Engineer: The binder covers a patch of strands and proline-rich loops toward the C-terminal end of a PAAR motif-containing protein from Comamonadaceae.

The target sequence is: MTTVVSSEPSAAVIERQTSVVVTREGGKTHVVQQPAPPQVVVTRGIPGPEGKRGPVGPAGDAITVKVGPSPISGHSVVACNAQGELIAADSTIPSHRGAVLGVVADAYSPGDDAVVQTGFVLEHSGWTWAPGPVLVGLAGQLAQAPPAGALFAQVIGQALSATRILIDINPPITLA

The starting design, a three-helix minibinder, is: MIEKMLKTLNKKELIVAIANYQFLVELYAKDIKKYKKKGGKKKDRRIIKRYERAKKRNEEYIKLAIERLKELA

Here is the predicted structure of the unmutated complex.
Amino acid sequence: MTTVVSSEPSAAVIERQTSVVVTREGGKTHVVQQPAPPQVVVTRGIPGPEGKRGPVGPAGDAITVKVGPSPISGHSVVACNAQGELIAADSTIPSHRGAVLGVVADAYSPGDDAVVQTGFVLEHSGWTWAPGPVLVGLAGQLAQAPPAGALFAQVIGQALSATRILIDINPPITLA
Amino acid sequence: MIEKMLKTLNKKELIVAIANYQFLVELYAKDIKKYKKKGGKKKDRRIIKRYERAKKRNEEYIKLAIERLKELA
């Protein structure tokens, strides 16, 4: 017998046929599997220029956008500024809410035409994600939890494995 | 594609995924409630529909993850 998870209470409870309890305390979701408590693993996305040089092949959904005045590291989440130019996205900057476009595979210099992936799978051998949602972090970094000071949370994809993210730009969620 | 990914996870990874998806469900629910309270007819109907779709998608991922977790029990 499986109990349907209710969305009504502030905590989600899953009946113990599977020994999994999902609760909320202090604004955090806890999933407890008895007898061993679960651990939440947060893996930082590491935008690394070292892995970006070879051929750039936009796979699936991509757009080309001119890079603004600052360089962009590879494997960064990016947004569009008021001039329509590409900048590193940051969840602590109010104007970036609603401006996030996607993820770049390569590093770019100011003025370059960058290929921004807006969908499809992006792979990077340097990644160590836990499977599940990936969000906008700080200064172009991807994250699996909102960073301190984030004004919005925005899922930009799902880690399918440690090294692969399915890019899928979701609506931003207010954290204030 | 997400269903396939969930089928490759062990118990610990599934528990983490469920926690992450539930967190998003609750955040989406807060924003949906906020947009509805604004009396939002303007741009808000499109926003509400998009947010409800995102929330429902995460609820489905939770359901799939729980079903898989039971299979590994």

Analyst: The binder's N-terminus lies against the target's V121, L160 and L166, helix 2 runs from P133 to T174, and helix 3 meets D168 and P171. All structures and outcomes here are model predictions, and experiments could show otherwise.

Engineer: The first mutant has V16T, Y28H and K34L. Y28 packs against the target's P171 and I173, K34 grazes T174, and V16 has no steady contact. Can this be regarded as beneficial?

Analyst: No, it is predicted to be highly detrimental, leaving no reliable binding pose. A smaller, more polar histidine may cover the nonpolar P171 and I173 poorly, though the other changes could contribute. The starting design stays.

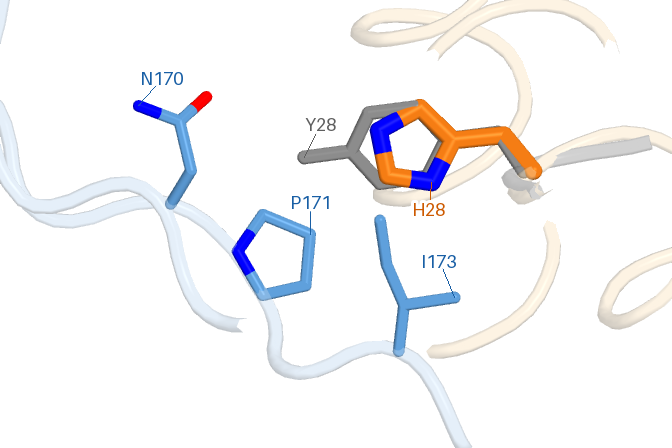
Y28H near the target's N170, P171 and I173, with the old side chain gray, the new one orange and target residues blue. In every panel, a dashed line is a polar contact in that particular model; the text follows the consensus of the predictions, so the two can differ.

Engineer: What's the likely effect of N20Q with K37A? N20 rests on the target's P133, while K37 has no lasting contact.

Analyst: Likely a gain in predicted binding. Q20 still rests on P133, A37 stays clear, and the binder shifts, its D31 gaining another hydrogen bond to the target's T174. The longer glutamine may allow a better seating, but neither change is tested alone. Both carry forward.

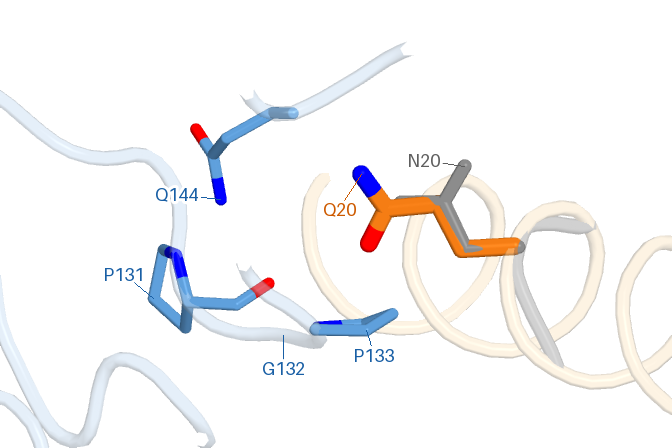
N20Q beside the target's P131, G132, P133 and Q144.

Engineer: M1 lies on the target's V121, L160 and L166, and A54 on P171. Gain, loss or no change from M1I and A54R?

Analyst: A large predicted loss, with no trustworthy pose. Branched isoleucine may fit that hydrophobic patch less well than flexible methionine, or arginine may crowd P171. Neither is kept.

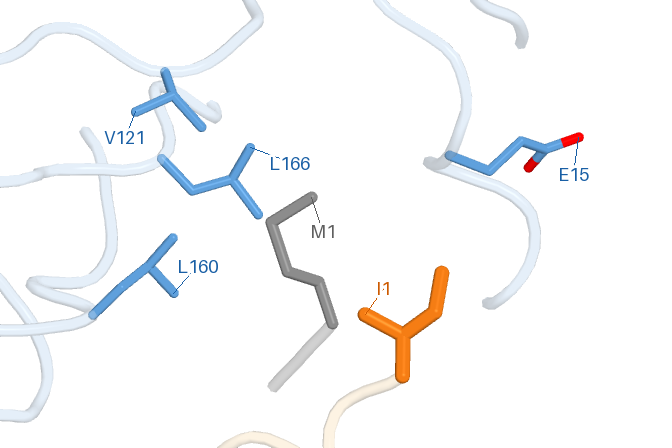
M1I with the target's E15, V121, L160 and L166.

Engineer: Do Q20N and R50E push affinity up or down? Q20 touches the target's P133, and R50 touches P171.

Analyst: Far down in the prediction, and the binder finds no convincing placement. Asparagine already sat at position 20 in the starting design, so suspicion leans toward the shorter, oppositely charged E50. Both are dropped.

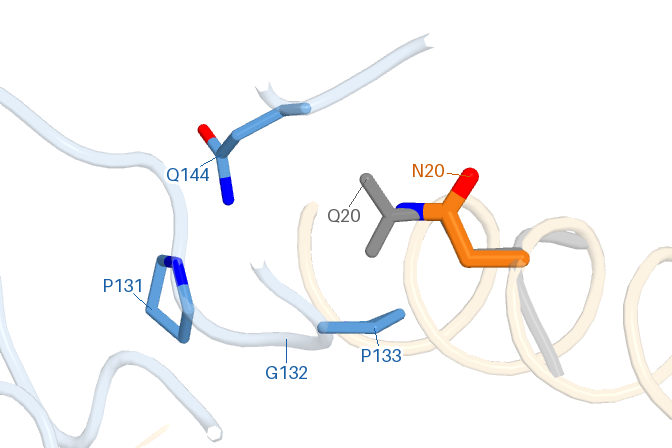
Q20N near the target's P131, G132, P133 and Q144.

Engineer: M5 packs against the target's P131 and L160, and R50 against P171. With M5Q and R50K, would the binder hold on more firmly?

Analyst: No, the model has it holding far less firmly, without a dependable pose. Lysine keeps the charge at position 50, so a polar amide on the greasy L160 seems the likelier problem. The best design so far stands.

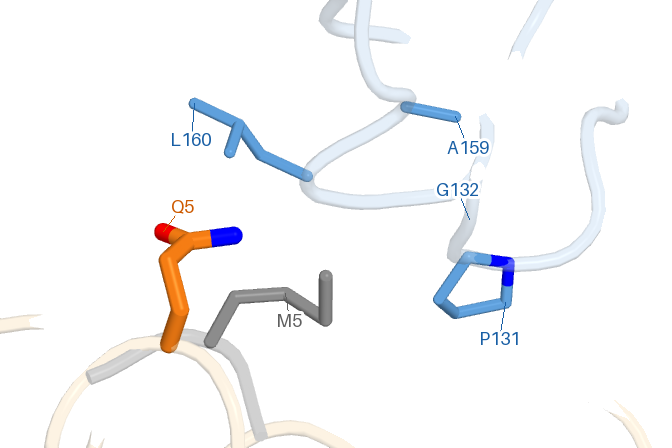
M5Q among the target's P131, G132, A159 and L160.

Engineer: Classify the mutant with R57K and L69R as affinity-enhancing, affinity-reducing or neutral. R57 forms a salt bridge with the target's D168, and L69 is off the interface.

Analyst: Affinity-enhancing, as modelled. K57 keeps the salt bridge and bonds to N170, as arginine does in the starting pose, while R69 makes no steady contact. The binder shifts, and its L27 leaves the target's L175. Lysine's compact charged tip may suit the neighboring acid and amide. Both changes are kept.

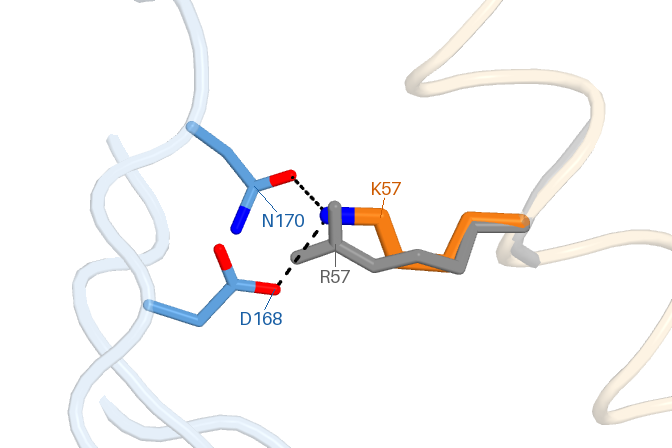
R57K with the target's D168 and N170.

Engineer: I2 leans on the target's Q158, and K34 only brushes T174. Can I2V with K34R be considered helpful?

Analyst: Yes, it is predicted to help. V2 still meets Q158, R34 packs against T174, and the binder's L27 regains L175. Arginine's longer reach is a plausible reason, though V2 may share the credit. This becomes the best design so far.

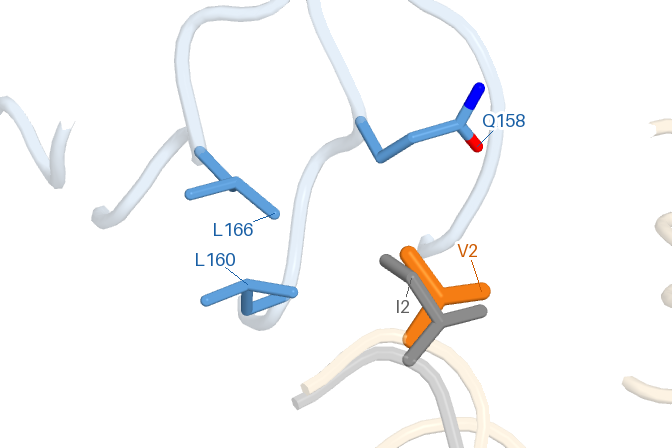
I2V beside the target's Q158, L160 and L166.

Engineer: What should I expect from Q20S, Y21F and R34A? Q20 sits on the target's P133, Y21 packs on P133 and Q158 and hydrogen-bonds to Q158, and R34 lies against T174.

Analyst: Likely a loss in modelled binding. In a shifted pose, S20 takes over the bond to Q158, F21 moves to L166, and A34 has no steady partner. Neither S20 nor F21 covers P133, which may explain part of the drop. None is kept.

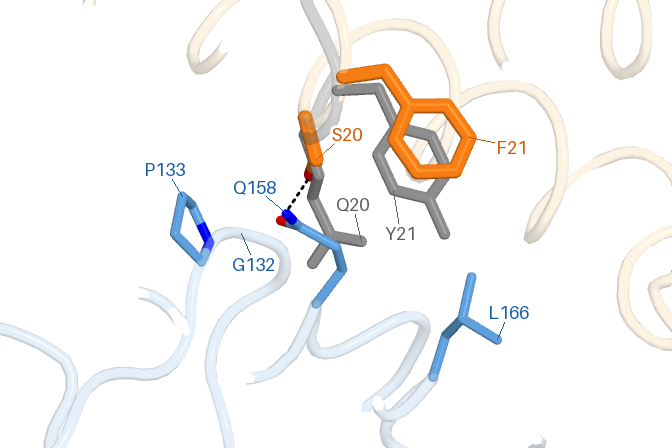
Q20S and Y21F near the target's G132, P133, Q158 and L166.

Engineer: Starting from those same contacts of Y21 and R34, is it gain, loss or no change with Y21H and R34K?

Analyst: A predicted loss. H21 bonds to Q158 and touches G132 and P133, but K34 lets go of T174. The binder shifts, and although its Y61 gains Q158, V2 loses Q158, M5 loses P131 and L27 loses L175. Keeping the hydrogen bond is apparently not enough, and both changes are discarded.

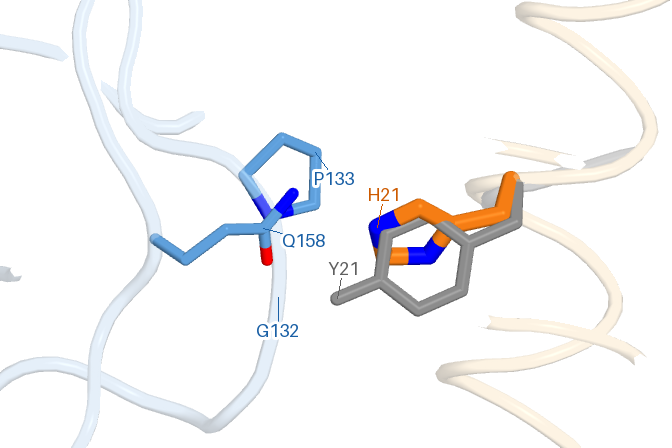
Y21H with the target's G132, P133 and Q158.

Engineer: R50 and A54 both rest on the target's P171. Which way do R50K and A54G move affinity?

Analyst: Down, by the prediction. K50 still touches P171, but G54 does not. The binder's Y28 loses its bond to the P171 backbone, Y51 loses its packing on P172, and Y21 its packing on Q158. Glycine removes a methyl group and favors helices less, so it may loosen this corner. Neither change stays, though a pose surviving with K50 points further toward M5Q in the earlier mutant.

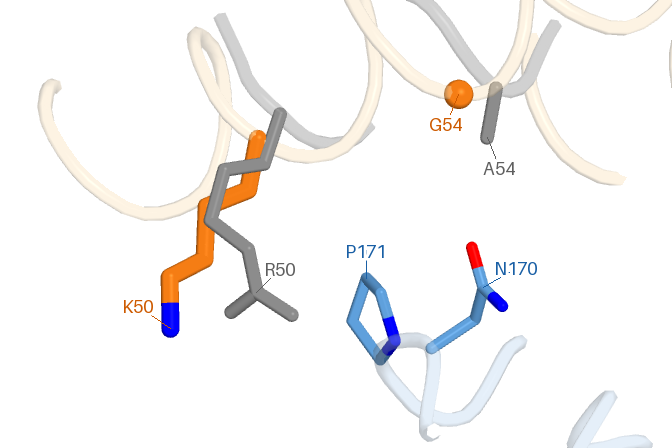
R50K and A54G next to the target's N170 and P171.

Engineer: Y28 covers the target's P171 and I173 and bonds to the P171 backbone, while K57 engages D168 and N170. Would Y28M with K57R give a firmer hold?

Analyst: No, a weaker one is predicted. M28 reaches only I173, R57 keeps only the D168 salt bridge, and the shifted binder's L27 loses L175. Methionine has neither a flat ring to lay on proline nor a hydroxyl, which may matter, but position 57 loses a bond too. Y28 and K57 remain.

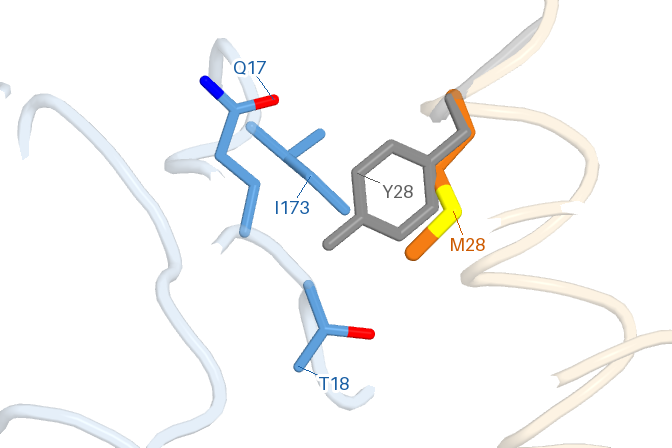
Y28M near the target's Q17, T18 and I173.

Engineer: How would you classify Y21W, Y35D and R50N together? Y21 engages the target's P133 and Q158, Y35 skims R97, and R50 packs on P171.

Analyst: Affinity-reducing, in the model. W21 keeps P133 and the Q158 bond, D35 has no stable contact, and N50 hardly reaches P171. As the pose moves, the binder's D31 loses a salt bridge to R97 and a bond to T174, and R34 comes off T174. A bulkier ring or thinner cover on P171 could be responsible. All three are set aside.

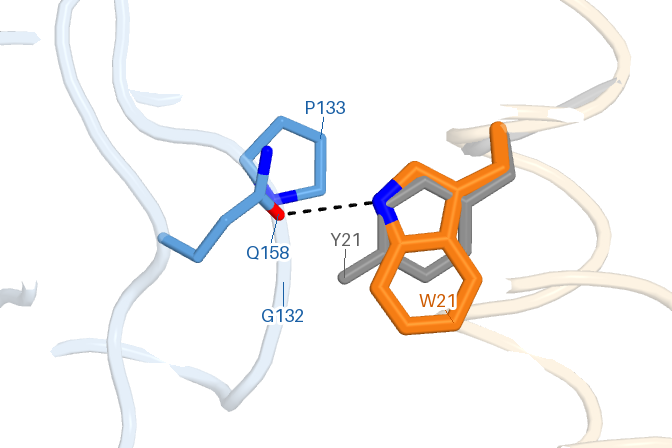
Y21W beside the target's G132, P133 and Q158.

Engineer: A17, Q22 and F23 have no steady target contact in the best design so far. Can A17V, Q22K and F23L be regarded as beneficial?

Analyst: Yes, the prediction finds them beneficial, and all three carry forward. V17 just grazes the target's P131 and G132, while K22 and L23 stay clear. The binder's L27 even loses L175, and D31 loses R97 and I173. The contacts don't explain this gain.

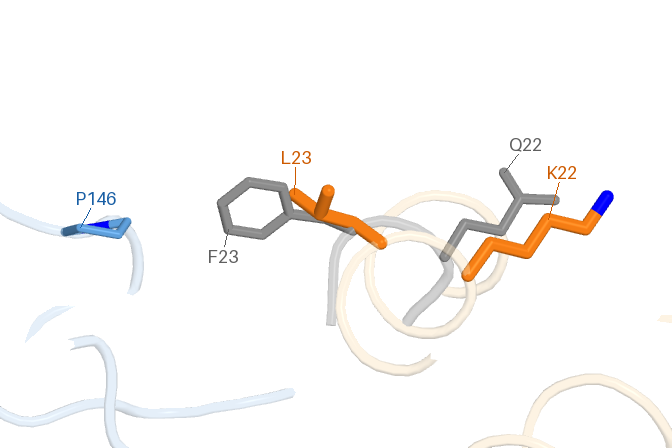
F23L and Q22K with the target's P146.

Engineer: E13 brushes the target's P131, and D31 hydrogen-bonds to both the backbone and side chain of T174. What's the likely effect of E13Q and D31Q?

Analyst: Likely no real change in predicted binding. Q13 still brushes P131, Q31 keeps only the backbone bond, and the binder's Y28 leaves P171 as the pose shifts. An amide seems able to stand in for the acid at position 31, but neither change is adopted.

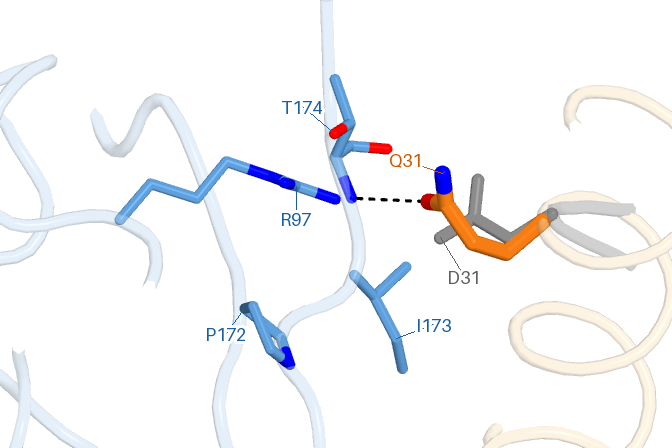
D31Q near the target's R97, P172, I173 and T174.

Engineer: Gain, loss or no change from E13Q with K36E? E13 has that light touch on the target's P131, and K36 has no regular partner.

Analyst: No change to speak of in the prediction. Q13 touches just as lightly and E36 stays unengaged, so charge probably matters little at these fringe positions. The pose moves and Y28 again leaves the target's P171. The best design so far stands.

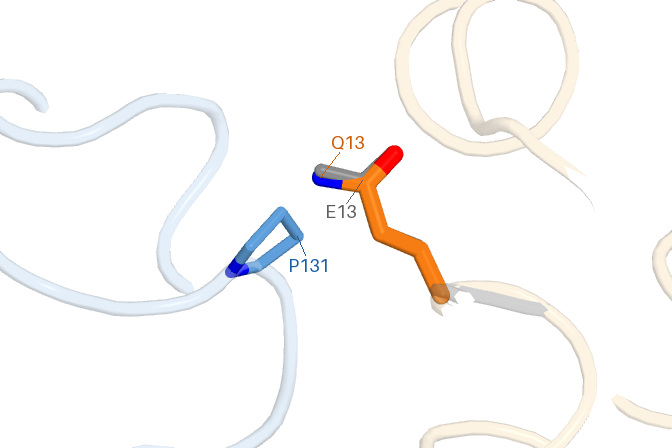
E13Q beside the target's P131.

Engineer: Neither K33 nor R69 steadily touches the target. Do K33E and R69L push affinity up or down?

Analyst: Neither direction, the model suggests, and they are not kept. Both new residues remain off the interface. Restoring L69 at no evident cost hints that K57 is the useful half of that earlier pair.

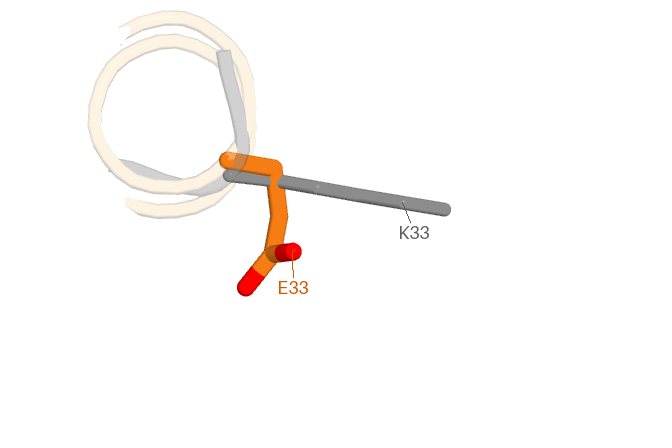
K33E, with no target residue close enough to be drawn.

Engineer: D31 bonds to the target's T174, and G40 sits in a loop without steady contact. Would D31Q with G40S make the binder hold more firmly?

Analyst: No, it is expected to hold about as firmly as before. Q31 keeps the T174 backbone bond and S40 stays clear. Y28 loses P171 once more, so that contact appears dispensable in this design. Neither change is retained.

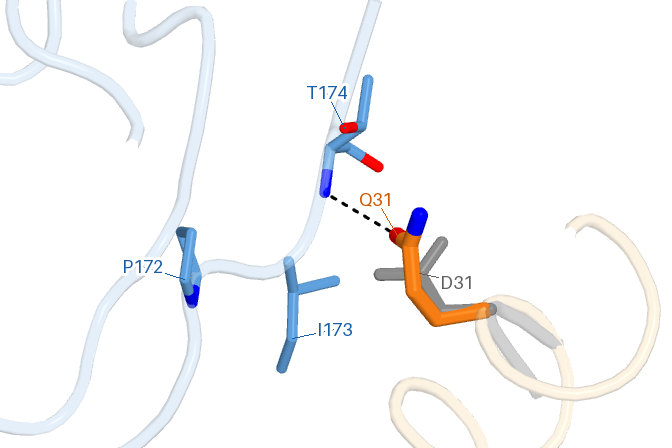
D31Q with the target's P172, I173 and T174.

Engineer: Which design comes out best overall?

Analyst: The one carrying I2V, A17V, N20Q, Q22K, F23L, K34R, K37A, R57K and L69R. It is predicted to bind far better than the start, with a confidently modelled interface.

Its sequence is: MVEKMLKTLNKKELIVVIAQYKLLVELYAKDIKRYKAKGGKKKDRRIIKRYERAKKKNEEYIKLAIERRKELA

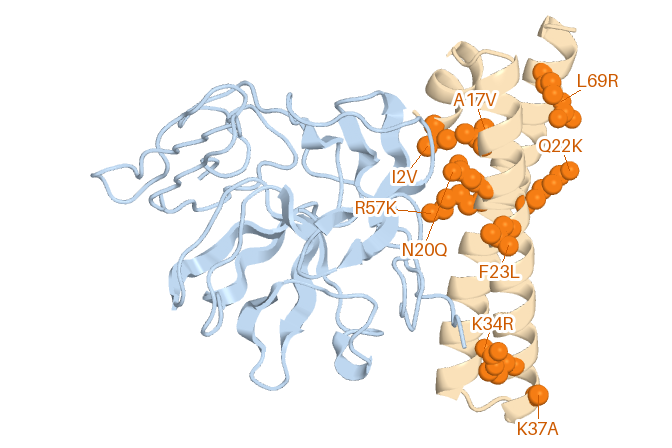
The whole final complex, with the target pale blue, the binder pale orange and side chains that differ from the start as orange spheres.

Engineer: So what does this target want from a binder?

Analyst: The predictions favor nonpolar cover for its prolines and hydrophobic residues, edged with hydrogen bonds. The binder's M1 and M5 supply flexible greasy chains around the target's L160, with V2 on Q158 and L9 on P131. Q20, Y21 and L24 cover P133, with the tyrosine also bonding to Q158. L27 and Y28 lie on I173, while Y28, Y51, a long R50 and a small A54 surround P171. The target's T174 takes an acid or amide at position 31 and arginine at 34, and D168 and N170 suit lysine at 57.

Because the changes come in groups, individual blame is uncertain. Still, the predictions argue against isoleucine at binder position 1, a polar residue at 5, replacing the tyrosine at 21 or 28, a short or acidic residue at 50, and either glycine or a bulky side chain at 54.